# Stepwise Edits to a Nanobody Against a DUF1565 Domain-Containing Protein

## Target, site and starting point

The target was a DUF1565 domain-containing protein from unclassified Methanothermobacter; the sequence used may be a single domain of it. The binder was a nanobody of 125 residues. All structures and outcomes below were computed by a structure prediction model, and no assay was run, so whether any of these designs binds is unknown.

Target sequence: MDIYVNATGGDDNNDGLSWAAAKATIKNATGSAADNDVIWLADGEYTGPDNRNVNIDKKLTITGQSKRVPS

Starting binder sequence: QVQLVETGGGLVQTGGSLRLSCKASGRSFIIFDMGWFRQAPGKERDFVAKIRWHDGSTTYADSVKGRFTISRDNASNMVYLLMNNLKPEDTAVYYCAANLLEKLPDGSYRMSYYWGQGTQVTVSS

A model of the two together, with the target as the first chain:
């Protein structure tokens, strides 16, 4: 399952199943995930208590939103 | 802060080979992908190759398939680009790039693409 996180535009009350309904925090997304799920992070700064020192004790793939970014 | 540093560029004759290296260094980060892009004078920066850090799977631009090989060393956070059978069209500044999650000193995270400064590859006829 793919779970989407956007620190700027997301909301942890969202289901996280699309970019339009992205979660806001890494902690919420990893808490909702099962082993072998994929967590997609939008580019950005992840701050605040639920984006700080998050323990990830599941076998998750975490990856960025960027596909190919010209500089 | 995470830094990417390329080495191995230079001048080589058509048909020659070069091996580029890139090291990601910093305090605390997790690499998802690393790869190579290139920019010839007056052109856009183009994708060359990338490697997924978790399982080592690779992707290449059509123009380099069969000639270039990307590889990595997980333990040292190094990625390599072996470029064989070089052509004048391969002349460009080659940039290392990494898609990674950096843990900042205050415990927050930054998710972004990080870029090296580039290394020049010149293929003479």

Residues are numbered sequentially along each chain, not by an antibody scheme. The target site discussed here joined two strand segments, around Trp40 to Tyr46 and Thr61 to Thr63, with the loops at Thr47 to Val54 and Gly64 to Ser71. It was chemically mixed. Asp43 and Glu45 supplied negative charge, Arg52, Lys67 and Arg68 supplied positive charge, and Leu41, Tyr46 and Ile62 offered greasy or aromatic surface.

The model did not place the starting binder reliably on the target, so none of its residues could be assigned a contact. It served as the first current lead.

## Step 1: Gly107 to Tyr with Tyr113 to Ile

Both edits fell in CDR3, the longest binding loop. Gly107 to Tyr put a bulky aromatic where there had been no side chain, and Tyr113 to Ile replaced an aromatic with a smaller aliphatic. Neither original residue had a dependable contact with the target.

It is this pair of edits whose predicted consequences are reported here: binding worsened, and the current lead was kept. The variant was not placed reliably either, so the contacts do not explain the decline.

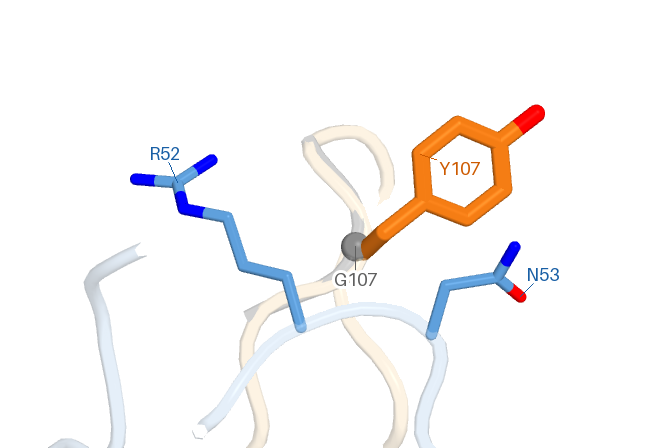
Gly107 to Tyr in close-up, with the old side chain in gray, the new one in orange and target residues Arg52 and Asn53 in blue. Only one of the repeated predictions is pictured each time, with dashes for its possible hydrogen bonds; the description keeps to bonds found in a majority of the models.

## Step 2: Asp106 to Asn

This CDR3 edit removed a negative charge while nearly preserving side-chain size. Asp106 had no assignable contact in the current lead.

The Asp106 to Asn variant was predicted to bind the target about as tightly as the current lead, which was retained. Asn106 had no dependable contact either, so the result says little about what the position needs once the loop is docked.

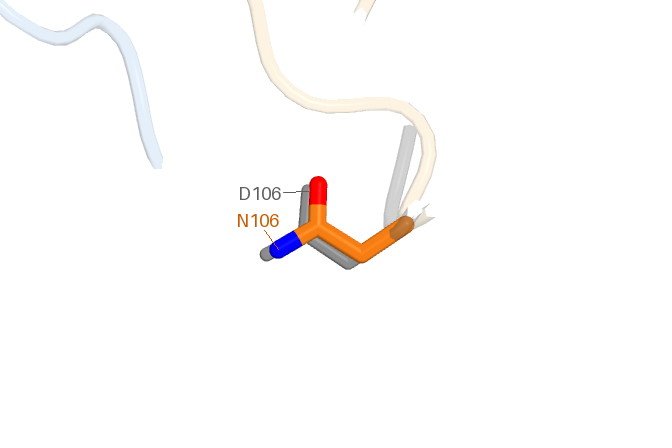
Asp106 to Asn in close-up, with no target residue close enough to be drawn.

## Step 3: Ser108 to Thr with Tyr109 to Ala

Two neighbors in CDR3 were edited together. Ser108 to Thr added a methyl group to a small polar residue, and Tyr109 to Ala cut an aromatic side chain back to a stub. No contact could be assigned to either original residue.

For this variant, binding was expected to be weaker than the current lead's, and the lead did not change. The new residues also lacked a dependable position against the target. The loss of the aromatic ring at 109 may have mattered, but the pairing leaves that open.

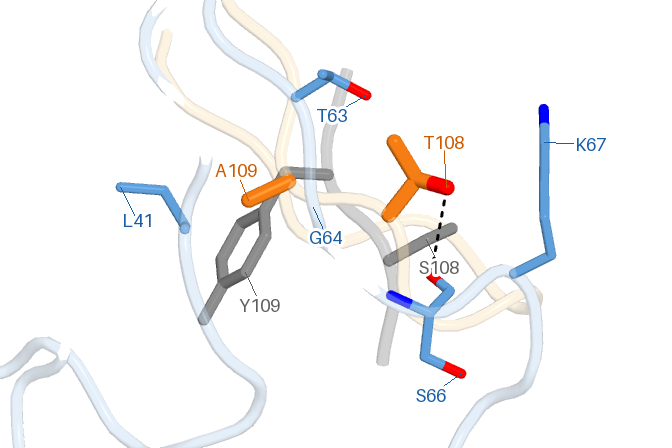
Ser108 to Thr and Tyr109 to Ala, with the old binder laid onto the new pose and target residues Leu41, Thr63, Gly64, Ser66 and Lys67 drawn.

## Step 4: Ser108 to Leu with Tyr109 to Glu

The same two positions were edited again from the same lead. Ser108 to Leu introduced a greasy side chain, and Tyr109 to Glu exchanged an aromatic for a negative charge. As before, the original residues had no assignable contacts.

Carrying both edits, the binder was predicted to form an interaction weaker than that of the current lead, which stayed in place. No reliable contacts were modelled for Leu108 or Glu109, so the cause cannot be traced to either one.

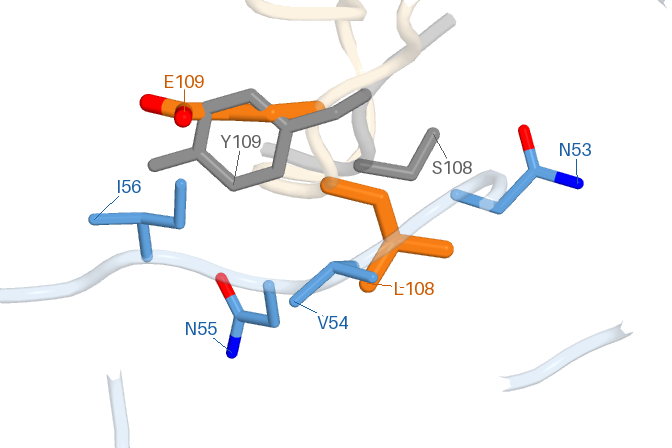
Ser108 to Leu and Tyr109 to Glu, with the old binder laid onto the new pose and target residues Asn53, Val54, Asn55 and Ile56 drawn.

## Step 5: Ser108 to Tyr with Tyr113 to Asp

Here Ser108 to Tyr placed a large aromatic with a hydroxyl in the middle of CDR3, while Tyr113 to Asp put a negative charge near the loop's end. Neither original residue had a dependable contact.

Placed in the current lead, the two edits were predicted to shift binding favorably, and by a large margin. The variant became the current lead. Tyr108 now lay against the target's Tyr46, Thr47, Gly48 and Arg52. Asp113 rested against Lys67 but also sat near Asp43, which has the same charge. A broad aromatic at 108 and an acid close to Lys67 both plausibly helped, though the step does not divide the credit.

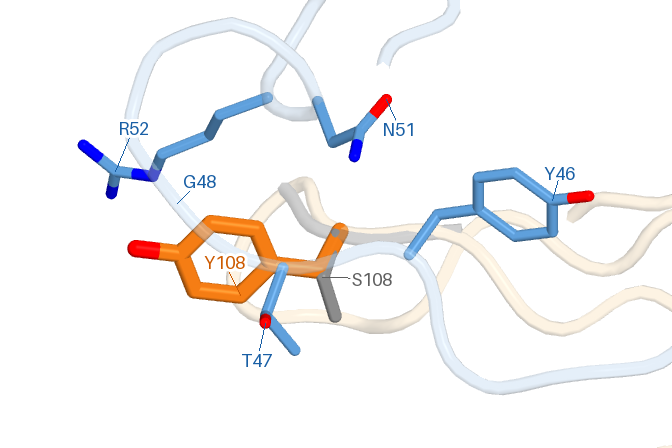
Ser108 to Tyr in close-up, with target residues Tyr46, Thr47, Gly48, Asn51 and Arg52 drawn.

## Step 6: Phe32 to Ile

Phe32, in CDR1, packed against the target's Ile62, Thr63 and Gly64. The edit swapped its aromatic ring for a smaller, branched aliphatic side chain.

It is Phe32 to Ile whose predicted consequences are reported here: binding improved, and the variant became the current lead. Ile32 kept its packing on Thr63 and Gly64 but no longer reached Ile62. Elsewhere, the binder's Asp33 gained a hydrogen bond to Ser66, and His54 came to rest on Thr61. The smaller side chain may have let these neighbors settle closer to the target.

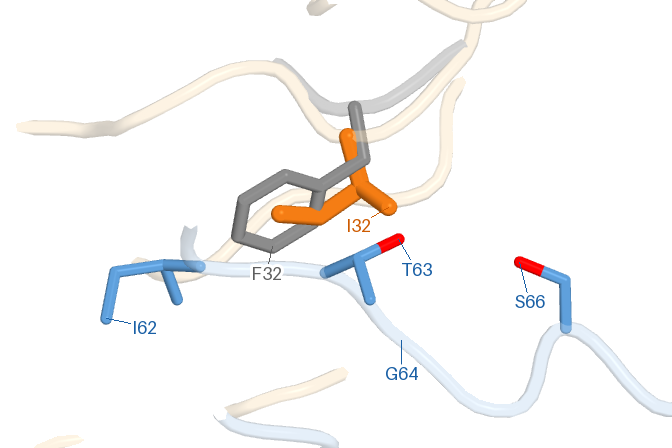
Phe32 to Ile in close-up, with target residues Ile62, Thr63, Gly64 and Ser66 drawn.

## Step 7: Asp106 to Gly with Gly107 to Gln

In the current lead these adjacent CDR3 residues met the target through their backbones. Asp106 hydrogen bonded to the target's Arg52, and Gly107 formed a backbone-to-backbone hydrogen bond with Asn53. The edits moved the glycine one position earlier and put a polar side chain at 107.

This variant was predicted to bind the target far less tightly than the current lead, which was retained. The model no longer placed the two residues dependably. Because glycine is unusually flexible, relocating it may have disturbed the loop shape behind those backbone bonds.

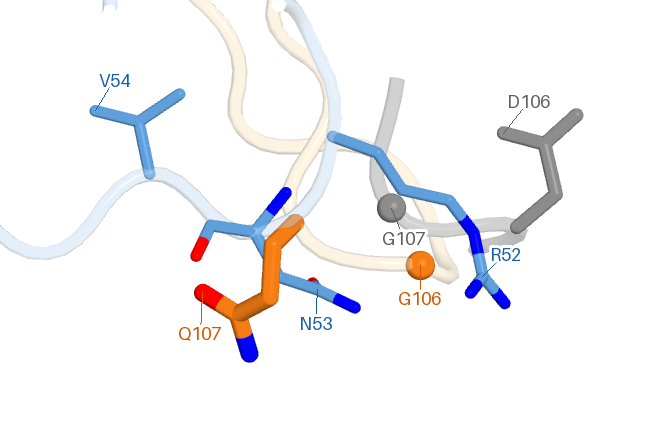
Asp106 to Gly and Gly107 to Gln, with the variant laid onto the earlier design's pose and target residues Arg52, Asn53 and Val54 drawn.

## Step 8: Tyr108 to Arg

Tyr108 in CDR3 packed on the target's Tyr46, Thr47, Gly48 and Arg52. The edit replaced its aromatic ring with a long, positively charged side chain.

For Tyr108 to Arg, binding was expected to be much weaker than the current lead's, and the lead stood. Arg108 had no dependable contact. A positive charge facing the target's own Arg52 is a likely reason, along with the lost ring.

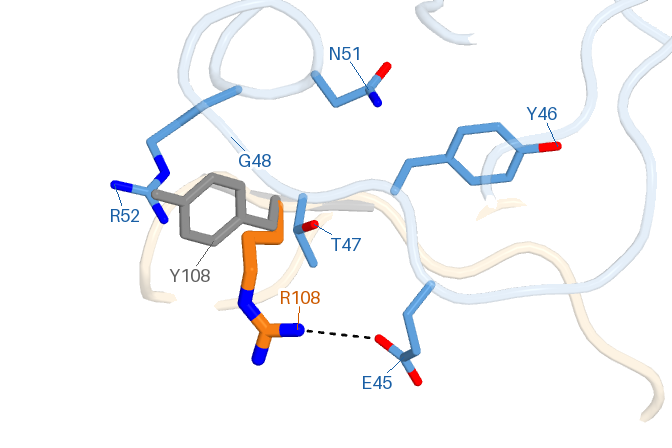
Tyr108 to Arg in close-up, with target residues Glu45, Tyr46, Thr47, Gly48, Asn51 and Arg52 drawn.

## Step 9: Asp33 to Glu with Lys103 to Arg

Asp33, in CDR1, hydrogen bonded to the target's Ser66. Lys103, in CDR3, packed on Asn53 and hydrogen bonded to it. Both edits preserved charge: Asp33 to Glu lengthened an acid, and Lys103 to Arg exchanged one base for another.

Carrying both edits, the binder was predicted to form a stronger interaction than the current lead, and it took over that role. Glu33 kept the bond to Ser66, packed on it, and added a hydrogen bond to the backbone of Lys67. Arg103 made only slight contact with Asn53. Elsewhere, the binder's Lys50 gained a hydrogen bond to Ser66, its Arg52 packed on Ser66, and Asp113 formed a salt bridge with Lys67. The longer acid probably reached further, but the edits were not tested apart.

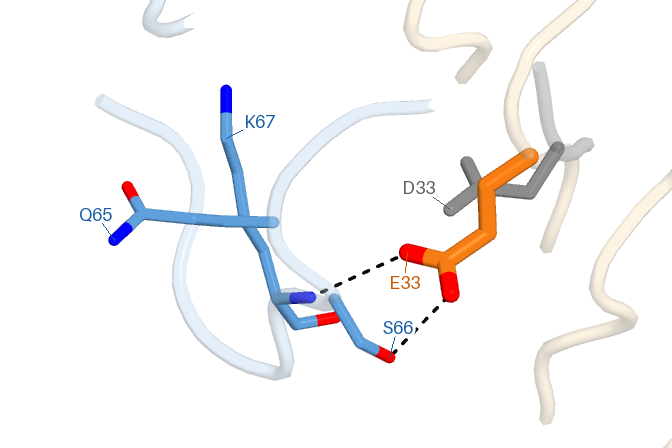
Asp33 to Glu in close-up, with target residues Gln65, Ser66 and Lys67 drawn.

## Step 10: Tyr109 to His

Tyr109 in CDR3 was heavily engaged. It packed on the target's Ile26, Asn51 and Arg52, its side chain hydrogen bonded to the backbone of Val54, and its backbone paired with that of Tyr46. The edit substituted a smaller, more polar ring.

Tyr109 to His, placed in the current lead, was predicted to shift binding unfavorably by a large margin, so the lead was kept. His109 had no dependable contact. Its ring is smaller and lacks the tyrosine hydroxyl, which may be why it could not stand in.

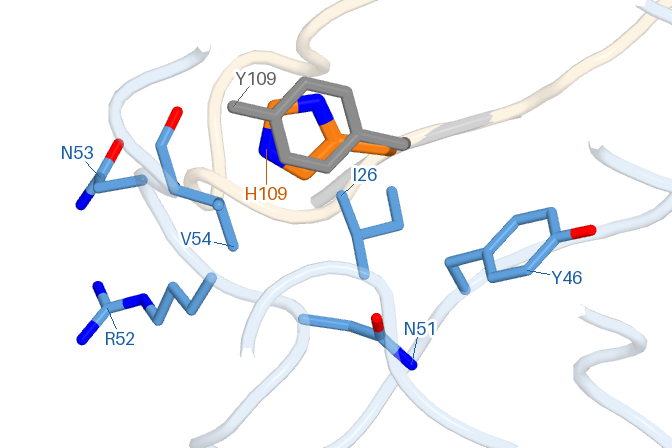
Tyr109 to His in close-up, with target residues Ile26, Tyr46, Asn51, Arg52, Asn53 and Val54 drawn.

## Step 11: Ser112 to Ala

Ser112, late in CDR3, made only marginal contact with the target's Asp43. The edit removed its hydroxyl and little else.

It is Ser112 to Ala whose predicted consequences are reported here: binding worsened greatly, and the current lead remained. Ala112 touched Asp43 as lightly as serine had. The modelled losses lay in CDR1, where Ile32 no longer packed on Gly64 and Glu33 lost both its packing on Ser66 and its bond to the Lys67 backbone. Nothing at position 112 itself explains so large a drop.

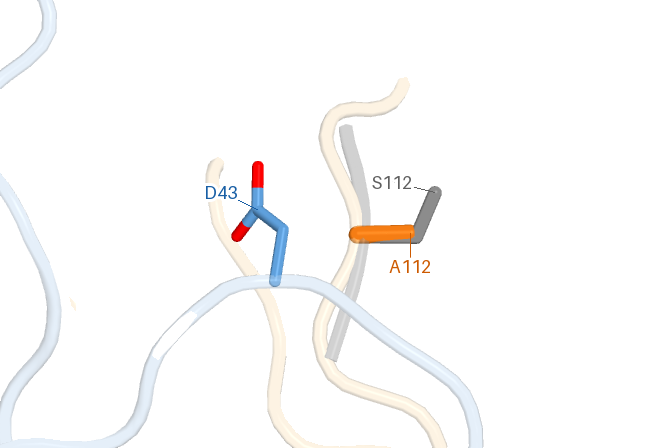
Ser112 to Ala in close-up, with target residue Asp43 drawn.

## Step 12: Tyr109 to Phe

Tyr109 still had the contacts described in Step 10: packing on Ile26, Asn51 and Arg52, a side-chain bond to the Val54 backbone, and backbone pairing with Tyr46. This edit kept the aromatic ring and removed only the hydroxyl.

The Tyr109 to Phe variant was predicted to bind the target far less tightly than the current lead, which did not change. Phe109 was not placed dependably. Phenylalanine cannot make the side-chain hydrogen bond to Val54, so the hydroxyl appears important here.

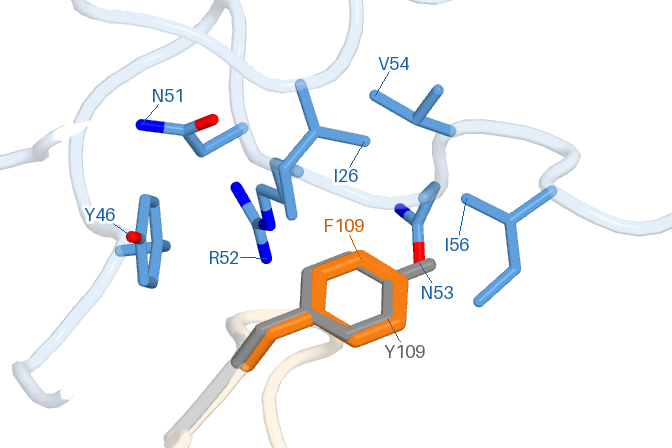
Tyr109 to Phe in close-up, with target residues Ile26, Tyr46, Asn51, Arg52, Asn53, Val54 and Ile56 drawn.

## Step 13: Arg103 to Leu with Tyr108 to Gln

Arg103 made slight contact with the target's Asn53, while Tyr108 packed on Thr47, Gly48 and Arg52. The edits replaced a charged side chain with a greasy one and an aromatic with a polar amide.

For this pair, binding was expected to be much weaker than the current lead's, and the lead was retained. Neither new residue had a dependable contact. Losing the Tyr108 ring is the likelier cause, given how little Arg103 touched, but the pairing prevents a firm assignment.

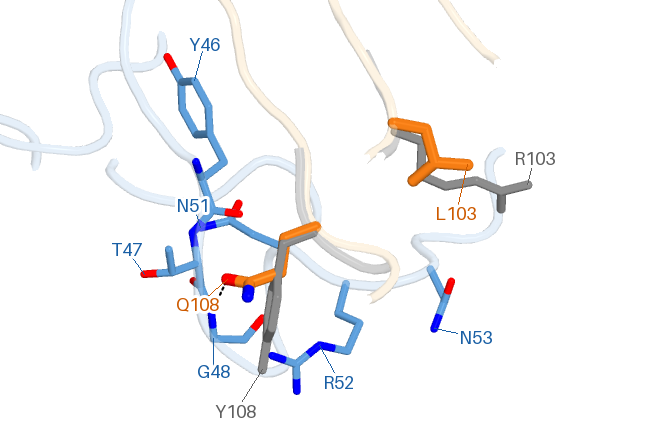
Arg103 to Leu and Tyr108 to Gln in close-up, with target residues Tyr46, Thr47, Gly48, Asn51, Arg52 and Asn53 drawn.

## Step 14: Met111 to Arg

Met111 in CDR3 packed on the target's Leu41, Ala42 and Asp43, and its backbone paired with that of Gly44. The edit replaced a flexible, greasy side chain with a charged one.

Carrying Met111 to Arg, the binder was predicted to form a far weaker interaction than the current lead, which stayed in place. Yet Arg111 kept the Gly44 pairing, packed on Leu41, Asp43 and Gly64, and hydrogen bonded to the backbones of Leu41 and Gln65. Other binder residues gained packing on Ile62 and Trp40. Against that, Glu33 lost its bond to the Lys67 backbone, Phe47 its packing on Arg68, and the binder's Arg52 its bond to Thr63. The contacts alone do not explain the size of the drop; burying a charge beside Leu41 may have carried a cost.

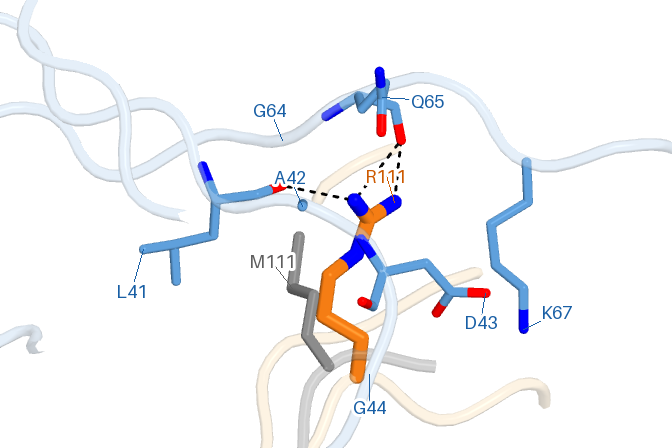
Met111 to Arg in close-up, with target residues Leu41, Ala42, Asp43, Gly44, Gly64, Gln65 and Lys67 drawn.

## Step 15: Leu101 to Phe with Arg110 to Ser

Both edits were in CDR3. Leu101 packed on the target's Leu41, and Arg110 packed on Glu45 and formed a salt bridge with it. The first edit enlarged a greasy side chain, and the second replaced a long base with a small polar residue.

Placed in the current lead, the two edits were predicted to shift binding unfavorably by a large margin, and the lead stood. Neither Phe101 nor Ser110 had a dependable contact. Serine cannot form the salt bridge to Glu45, a probable part of the loss, though the share due to Phe101 is unknown.

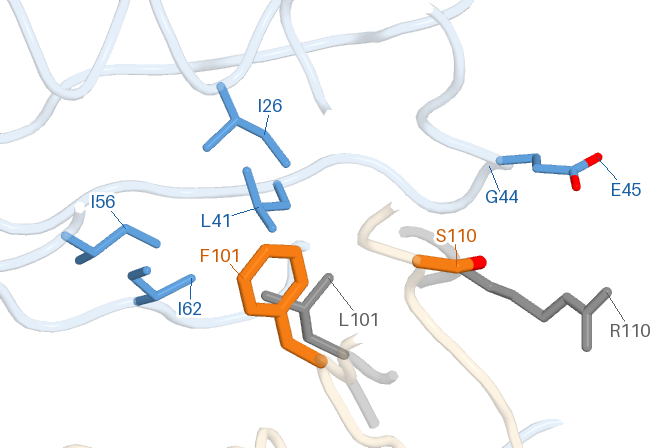
Leu101 to Phe and Arg110 to Ser in close-up, with target residues Ile26, Leu41, Gly44, Glu45, Ile56 and Ile62 drawn.

## Step 16: Lys50 to Arg with Arg52 to Ser

These CDR2 residues of the binder faced the target's 63 to 67 stretch. Lys50 packed on Lys67 and hydrogen bonded to Ser66 and to the Lys67 backbone. Arg52 packed on Ser66 and hydrogen bonded to Thr63 and to the Gly64 backbone. One edit changed the type of base, and the other removed a base altogether.

It is this pair whose predicted consequences are reported here: binding worsened, and the current lead was kept. Neither Arg50 nor Ser52 held a lasting contact, and Glu33 lost its contacts with Ser66 and Lys67, while Met111 gained packing on Tyr46. Serine is probably too short to replace the arginine's reach, but the two edits cannot be separated.

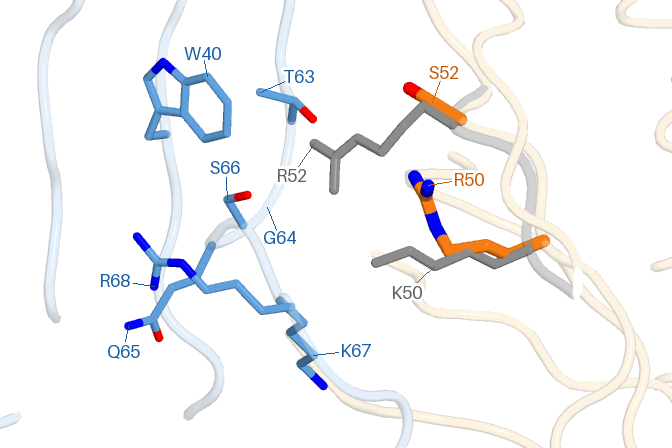
Lys50 to Arg and Arg52 to Ser in close-up, with target residues Trp40, Thr63, Gly64, Gln65, Ser66, Lys67 and Arg68 drawn.

## Step 17: Tyr108 to Phe with Tyr109 to Ala

Tyr108 packed on the target's Thr47, Gly48 and Arg52. Tyr109 packed on Ile26, Asn51 and Arg52, bonded to the Val54 backbone through its side chain, and paired with Tyr46 through its backbone. The edits removed a hydroxyl at 108 and nearly the whole side chain at 109.

This variant was predicted to bind the target far less tightly than the current lead, which was retained. Neither new residue was placed dependably. Alanine cannot supply the ring or the hydroxyl of Tyr109, a likely contributor; whether Phe108 alone would be tolerated remains unknown.

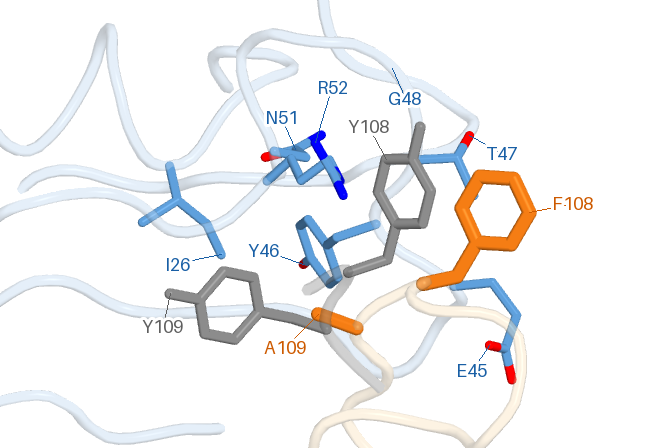
Tyr108 to Phe and Tyr109 to Ala, with the variant laid onto the earlier design's pose and target residues Ile26, Glu45, Tyr46, Thr47, Gly48, Asn51 and Arg52 drawn.

## The best design

The best design overall was the lead established in Step 9. It differed from the starting binder by Phe32 to Ile, Asp33 to Glu, Lys103 to Arg, Ser108 to Tyr and Tyr113 to Asp. It was predicted to bind far better than the start, and the model placed its interface with confidence.

Final binder sequence: QVQLVETGGGLVQTGGSLRLSCKASGRSFIIIEMGWFRQAPGKERDFVAKIRWHDGSTTYADSVKGRFTISRDNASNMVYLLMNNLKPEDTAVYYCAANLLERLPDGYYRMSDYWGQGTQVTVSS

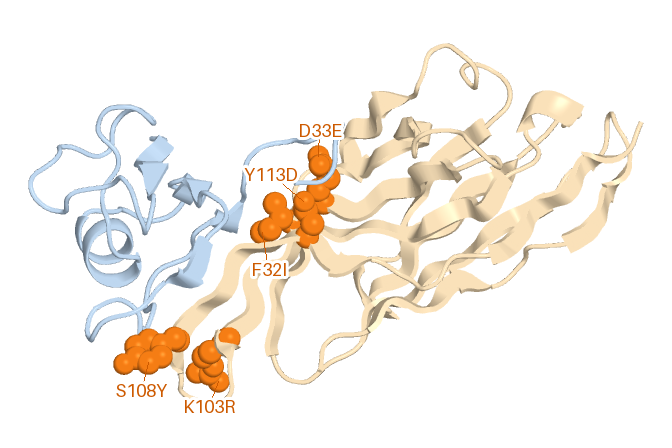
The whole final complex, with the target in pale blue, the binder in pale orange and the side chains that differ from the start as orange spheres.

## What this target wants from a binder

The predictions favor a CDR3 centered on two tyrosines. At 109 the case is strongest: both His and Phe, each tried alone, were predicted to be far worse, which points to a need for the full ring and its hydroxyl. At 108 a tyrosine lying over Thr47, Gly48 and the target's Arg52 is favored, and a positive charge is best avoided. Gln and Phe at 108 were tried only alongside other edits, so their own effects are uncertain.

Around that center, the target appears to reward matched charge. An arginine at 110 can pair with Glu45, and an aspartate at 113 can pair with Lys67 despite lying near Asp43. Neither position was isolated. At 111 the predictions favor a greasy methionine over arginine, and at 101 leucine fits against Leu41, though phenylalanine was not tested alone. Ser112 is best left unchanged, for reasons the contacts do not reveal. Residues 106 and 107 work through their backbones, so edits that may alter the loop's shape there look risky.

On the Thr63 to Lys67 side, a compact isoleucine at 32 is favored over phenylalanine. Glutamate at 33 suits Ser66 and the Lys67 backbone, although it arrived together with Arg103. In CDR2, Lys50 and Arg52 supply hydrogen bonds across the same stretch and are best kept as a pair until each is tested separately.